# Editing a minibinder against an RNase III domain-containing protein

The target is an RNase III domain-containing protein from Thermoprotei.

Target sequence: MSRYLRELRSKIFRKDYAKLGDSIVNCVFSIVLTLLTEKPTGIKVSNKVLREAYKVTKLGSKLGLERLPRDVNPEDVIEALVGALWLEGKLDINDSISTLYKRMRHHKLVSEKYLGIKFTELLIEMLI

Starting binder: NLIEIEEITDDDEEDLEEENEDSEWVPSLPVDSKEELLELIEAFQDMNKRLHGGKEVKVRAKIKKENGKYIAWVKATVVKN

Predicted complex (target, then binder):
Amino acid sequence: MSRYLRELRSKIFRKDYAKLGDSIVNCVFSIVLTLLTEKPTGIKVSNKVLREAYKVTKLGSKLGLERLPRDVNPEDVIEALVGALWLEGKLDINDSISTLYKRMRHHKLVSEKYLGIKFTELLIEMLI
Amino acid sequence: NLIEIEEITDDDEEDLEEENEDSEWVPSLPVDSKEELLELIEAFQDMNKRLHGGKEVKVRAKIKKENGKYIAWVKATVVKN
């Protein structure tokens, strides 16, 4: 396991990074969804959607995690990853909005659940 | 075999919308061709396979032609061993 992954793992189990990432994820998703629907929309990516995205992306395996600590949820790991990488300067919010909108406008199934999973999958791909 | 496609009428679609209580059926935006519909259906199937550990997934699609374009409603079911 690389030293970078070990250092990242010290952050992705922390609730303060997850709280920061929660705000970023919901901001970006709300703006992307607003652009897709052409209607001002404020929404959160639900914990269920984030858990499903964690499975779909195999994020645990990509981060070298066999098991999560007992009090750490997969949805928090995604959010903490986003928070940590933004603080390290590895996520540009405006570039992310533009990129995710361009990639998502070709996904023509209309479901907040399906779009939320796809959004989160694409966001993770951008970060790792 | 794992993708079933059925053409439906306006009345069938209205019934589907009324009976879609848990949003099991996911609608599409209008697309230009049946080929584009198949691509959507296959992407939906693949997402569901990945969500269920690679298990086979059956997708049912109800399609309707509207104003020279196509609309689909899709539903996924995991195939049991």

All structures and binding effects here are computed, not measured.

## Trial 1: V31Y, E36W and R50Q

According to the prediction, V to Y at position 31, E to W at 36 and R to Q at 50 together weaken binding. In the starting binder, V31 touches target K108, while E36 and R50 form salt bridges with target K108 and E121. The variant cannot be placed reliably. Losing those charge pairs may hurt, but so may the added bulk, and the starting design remains the current lead.

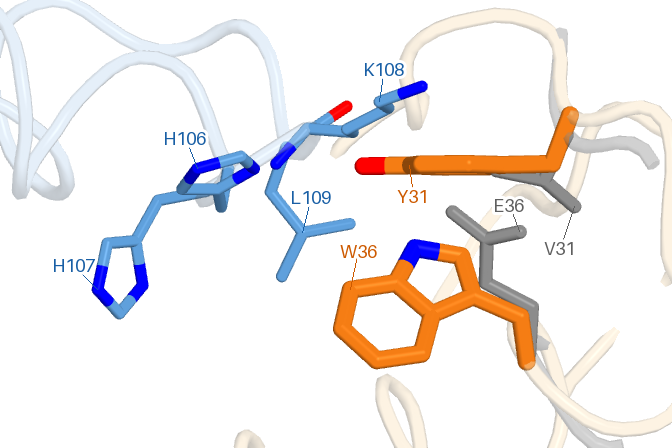
E36W and V31Y overlaid on the earlier pose near target H106 to L109, with old side chains gray, new ones orange and target residues blue. Dashes in these pictures mark polar contacts in a single prediction; only those that persist from model to model count as bonds in the text.

## Trial 2: L29K

Changing L to K at position 29 seems unfavorable to predicted binding. Binder L29, in a loop, rests against target K108 and V110 and shares a backbone hydrogen bond with K108. No dependable pose emerges for K29. A positive charge is probably a poor substitute for leucine beside a valine and another lysine, and L29 stays.

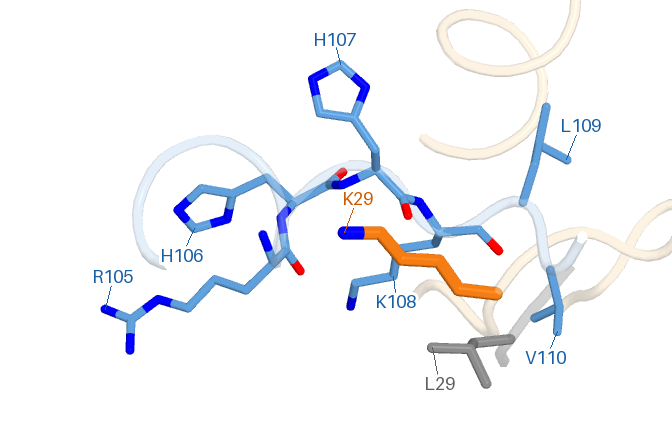
L29K overlaid on the earlier pose, beside target R105 to V110.

## Trial 3: F44A

With F to A at position 44, the modelled complex is less tight than the current lead's. F44, on the binder's first helix, lies against target L109 and Y114. Alanine's methyl group likely cannot fill the ring's space, and the variant's placement is uncertain. The edit is dropped.

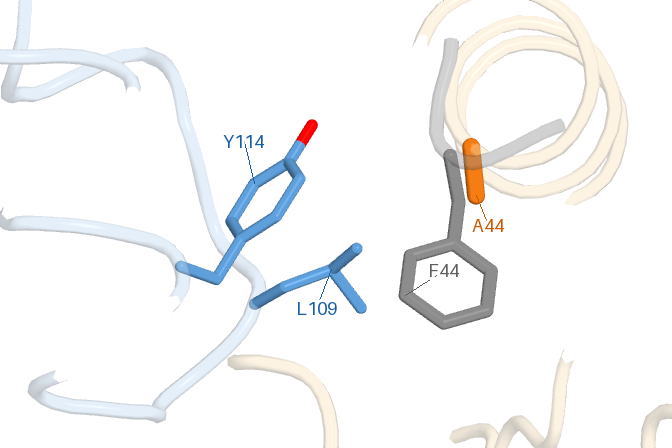
F44A overlaid on the earlier pose, with target L109 and Y114.

## Trial 4: L51N

Bearing L to N at position 51, the binder is expected to hold the target less strongly. L51, farther along the same helix, contacts target E52, V56 and I117. With asparagine the pose is unresolved; a short polar amide presumably suits this largely nonpolar patch poorly. L51 is kept.

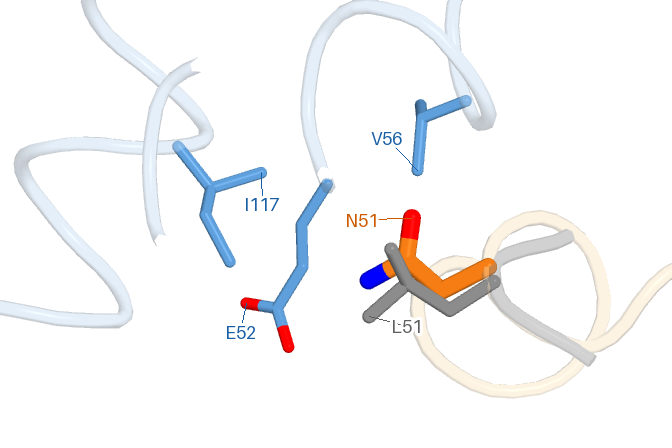
L51N overlaid on the earlier pose, with target E52, V56 and I117.

## Trial 5: L40Q

Versus the current lead, L to Q at position 40 is predicted to bind better. On the binder's helix, L40 simply leans on target K108. Q40 keeps that contact, reaches target L109 and hydrogen bonds to the backbone of target H106 and K108. Its amide appears to satisfy loop backbone groups that leucine cannot, outweighing a lost contact between binder R50 and target V56. This becomes the current lead.

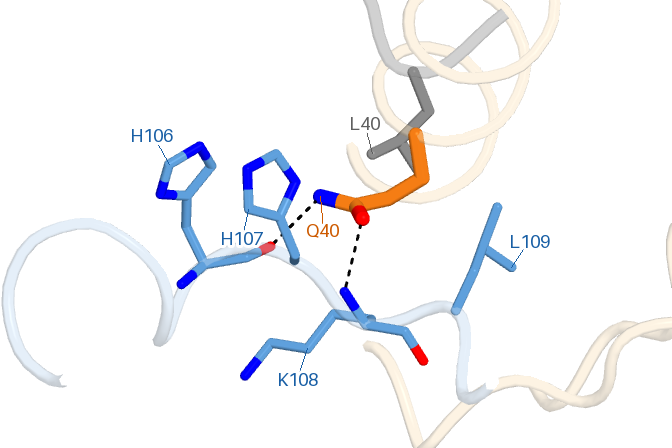
L40Q beside target H106, H107, K108 and L109.

## Trial 6: L29Q and F44V

The prediction has L to Q at position 29 plus F to V at 44 loosening the binder's hold. L29 normally meets target K108 and V110, and F44 meets target L109 and Y114. The variant has no trustworthy pose. Either the added polarity or the missing ring could be responsible, and neither edit is kept.

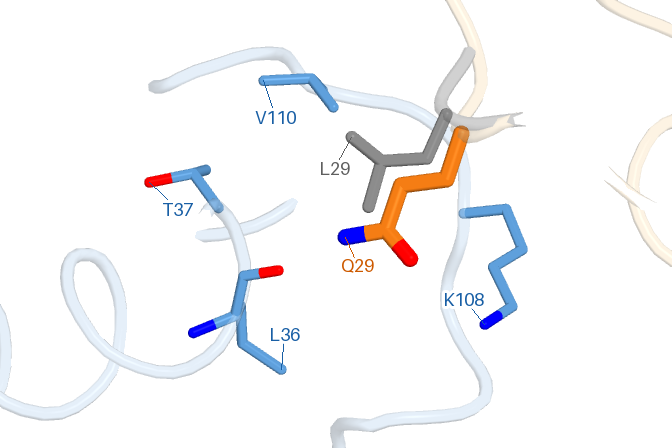
L29Q overlaid on the earlier pose, with target L36, T37, K108 and V110.

## Trial 7: L29K with Q40 in place

Placed in the current lead, L to K at position 29 seems highly unfavorable to modelled binding. Again the binder cannot be positioned with confidence. Q40's hydrogen bonds apparently cannot compensate for replacing the leucine against target K108 and V110, so the current lead stands.

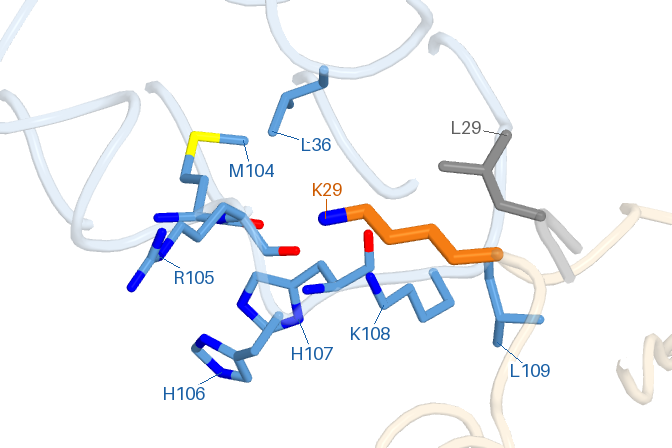
L29K overlaid on the earlier pose, near target L36 and M104 to L109.

## Trial 8: V26L, Q40Y and L51F

Combining V to L at position 26, Q to Y at 40 and L to F at 51 gives a predicted complex far less tight than the current lead's. V26, on a binder strand, lies along target L109, V110 and S111. All three side chains grow, and Q40's amide disappears. Crowding or lost hydrogen bonds are plausible causes, but no reliable pose shows which. The set is discarded.

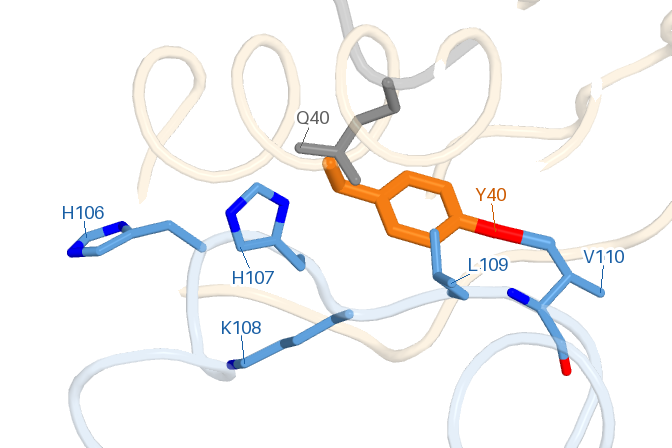
Q40Y beside target H106 to V110.

## Trial 9: D46E and M47F

Bearing D to E at position 46 and M to F at 47, the binder is predicted to bind much more strongly. Binder position 46 has no consistent target contact with either residue. M47 touches target Y114, I117 and K118, while F47 touches just Y114 and I117. A rigid ring may fit there better than flexible methionine, though the contacts alone do not explain the gain or divide the credit. Both edits are carried forward.

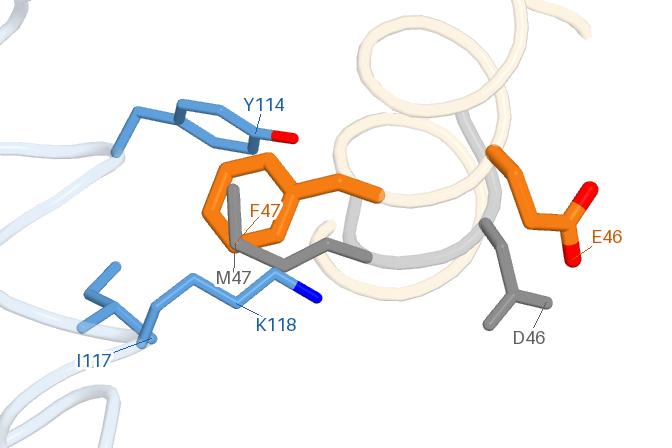
M47F and D46E, with target Y114, I117 and K118.

## Trial 10: L29K and A43E

Versus the current lead, L to K at position 29 with A to E at 43 is computed to bind far worse. The binder shifts on the target. K29 retains the backbone hydrogen bond to target K108 and the contact with V110, but no longer packs against K108. On the helix, A43 grazes target Y114, whereas E43 grazes target H107. The earlier trials make K29 the likelier cause. The pair is set aside.

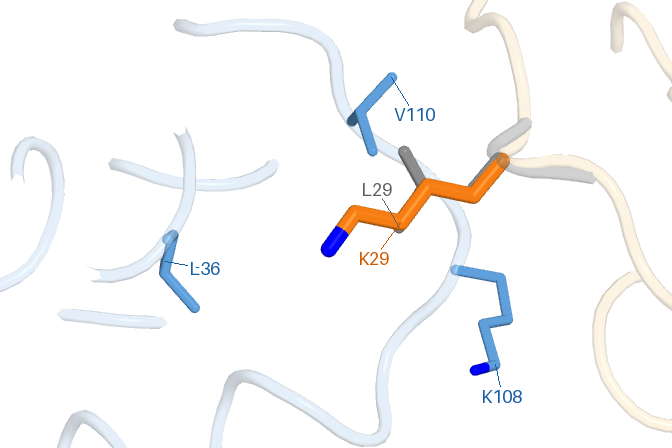
L29K near target L36, K108 and V110, with the old binder overlaid on the new pose.

## Trial 11: S28Y and A43M

According to the prediction, S to Y at position 28 and A to M at 43 make the binder much worse at holding the target. Binder S28 only brushes target K108 and L109, as A43 does target Y114. The larger replacements yield no convincing pose, so the cause is unclear. The current lead is unchanged.

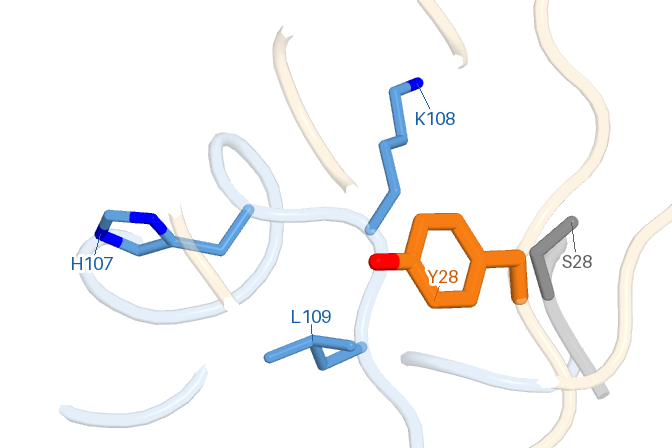
S28Y beside target H107, K108 and L109.

## Trial 12: D10T and A43E

Together, D to T at position 10 and A to E at 43 seem favorable to predicted binding. Binder loop position 10 makes no lasting target contact before or after. E43 now hydrogen bonds to target H106 and forms a salt bridge with target K118. Binder Q40 also picks up target H107, and F47 picks up K118.

An acid suits these neighbors, so E43 is the probable contributor, although it is not tested alone. Its different showing in trial 10 may reflect the shifted pose there. Both edits join the current lead.

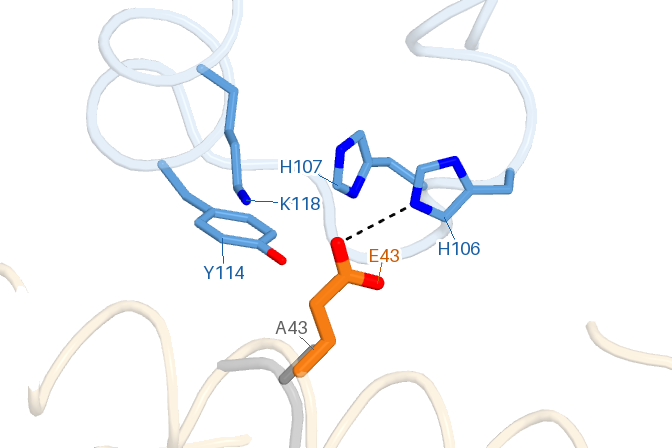
A43E among target H106, H107, Y114 and K118.

## Trial 13: L51F and V74E

With L to F at position 51 and V to E at 74, the modelled complex is far weaker than the current lead's. Binder L51 here touches target E52, and V74, on a strand, touches target L109. The variant's position is uncertain. The ring may be too bulky, or the acid may suit L109 poorly. Neither is retained.

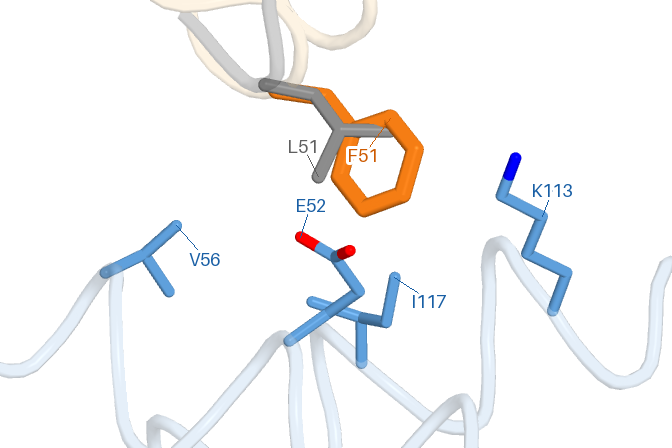
L51F overlaid on the earlier pose, with target E52, V56, K113 and I117.

## Trial 14: L29K with F47 and E43 in place

Bearing L to K at position 29, the binder is expected to bind much less strongly. L29 now nestles against target T37 as well as K108 and V110, and lysine again leaves no credible pose. The preference for a nonpolar side chain seems to survive the changes on the helix, and L29 remains.

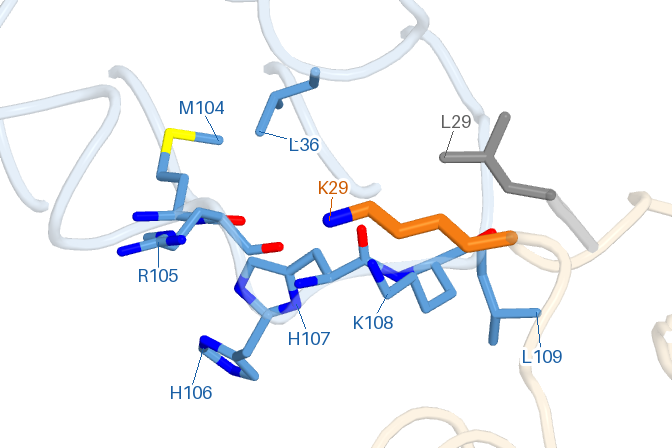
L29K overlaid on the earlier pose, beside target L36 and M104 to L109.

## Trial 15: E24M, W25F and N48F

Versus the current lead, E to M at position 24, W to F at 25 and N to F at 48 are together predicted to bind better. None of the original residues keeps steady contact with the target. On the binder's strand, M24 now lies against target K113 and Y114, and F25 skims target S111. F48, on the helix, still has no stable contact.

Elsewhere, binder E19 gains a salt bridge with target K113, V26 reaches target Y114, and E36 settles against target K108. Extra nonpolar cover around Y114 may explain the improvement, but no edit is isolated. All three are carried forward.

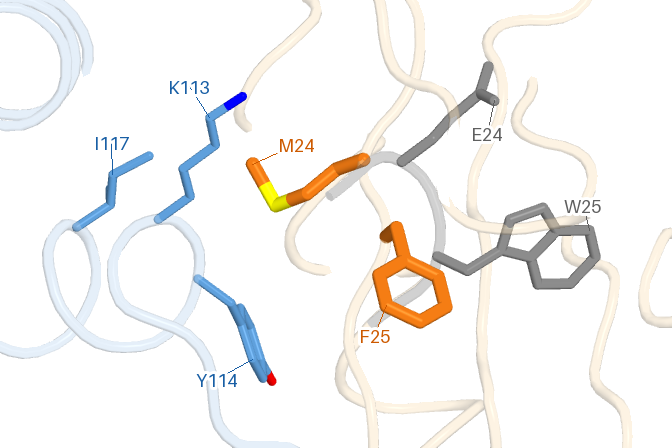
E24M and W25F near target K113, Y114 and I117, with the old binder overlaid on the new pose.

## Trial 16: F44I and F47V

In the prediction, F to I at position 44 and F to V at 47 greatly weaken the binder's hold. Both rings contact target Y114, with F44 also on target L109 and F47 on target I117 and K118. The variant cannot be reliably placed. Smaller, branched side chains probably cover this surface poorly despite being hydrophobic, and both phenylalanines stay.

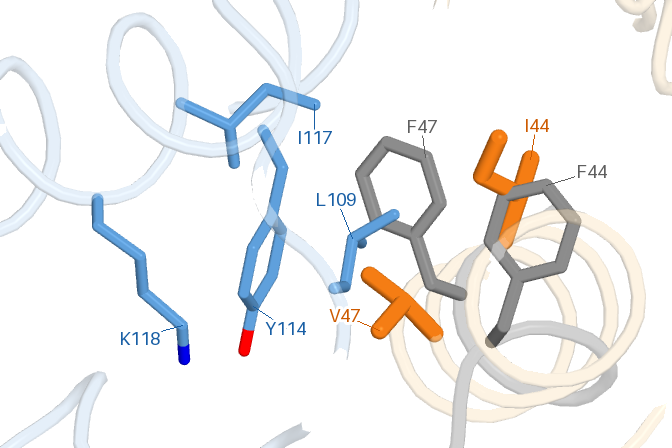
F47V and F44I, with target L109, Y114, I117 and K118.

## Trial 17: E36G

Changing E to G at position 36 seems roughly inconsequential for predicted binding. In the current lead, binder E36 touches target K108 without the salt bridge it makes in the starting design. Glycine gives up that contact, which suggests it contributes little here. The edit is not adopted.

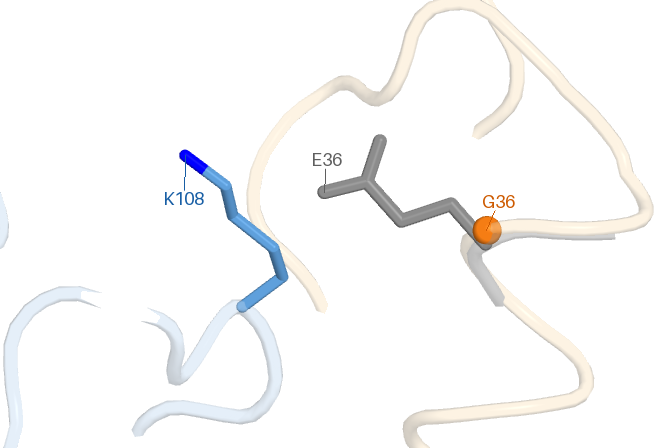
E36G beside target K108.

## Trial 18: M24K and F44H

With M to K at position 24 and F to H at 44, the computed complex is much less tight than the current lead's. Binder M24 and F44 both touch target Y114, and their replacements produce no dependable pose. K24 might repel target K113, and histidine may be too small and polar for target L109. Both edits are dropped.

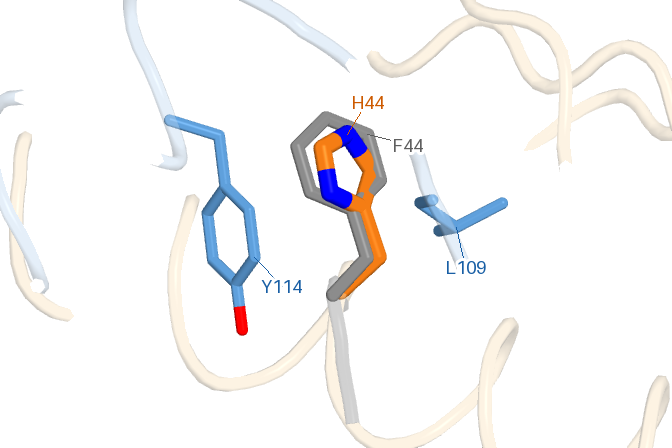
F44H beside target L109 and Y114.

## Trial 19: Q40W

Bearing Q to W at position 40, the binder is predicted to bind far less strongly. W40 adds packing against target H106 and still hydrogen bonds to its backbone, but loses the bond to target K108's backbone. Binder E19 also loses its salt bridge with target K113, L29 its contact with target T37, and E43 its hydrogen bond to target H106. The bulky indole seems to unsettle the wider interface, so Q40 stays.

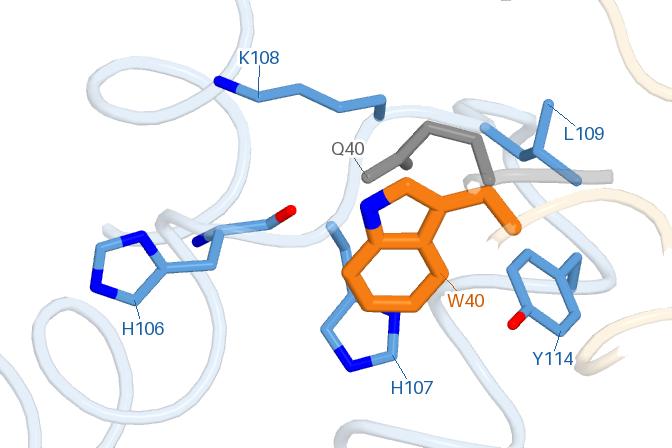
Q40W with target H106 to L109 and Y114.

## The resulting design

The best design is the one from trial 15, carrying D10T, E24M, W25F, L40Q, A43E, D46E, M47F and N48F. It is predicted to bind far better than the starting binder, with a confidently modelled interface.

Final binder: NLIEIEEITTDDEEDLEEENEDSMFVPSLPVDSKEELLEQIEEFQEFFKRLHGGKEVKVRAKIKKENGKYIAWVKATVVKN

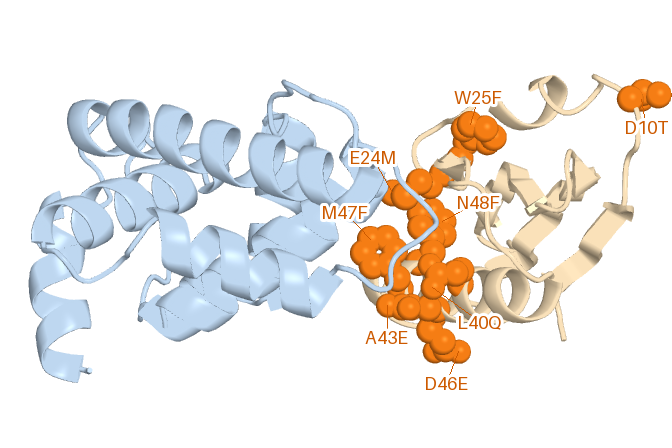
The whole final complex, with the target pale blue, the binder pale orange and side chains that differ from the start as orange spheres.

## What this target wants from a binder

Along the target's H106 to S111 loop, the predictions favor backbone pairing backed by nonpolar side chains. Binder P27 and L29 supply the backbone hydrogen bonds, while V26, L29, V31 and V74 supply packing. Position 40 does best with glutamine, whose slim amide reaches the loop's backbone.

Around target L109, Y114 and I117, the models favor phenylalanine at binder positions 44 and 47, flanked by M24 and L51. Complementary charges line the edges: binder E43 with target K118, E19 with K113, and R50 with E121. Support for M24, E43 and F47 comes from combined edits, and E36 appears dispensable.

The predictions argue against lysine at binder position 29, shrinking F44, asparagine at 51 and bulky aromatics at 40.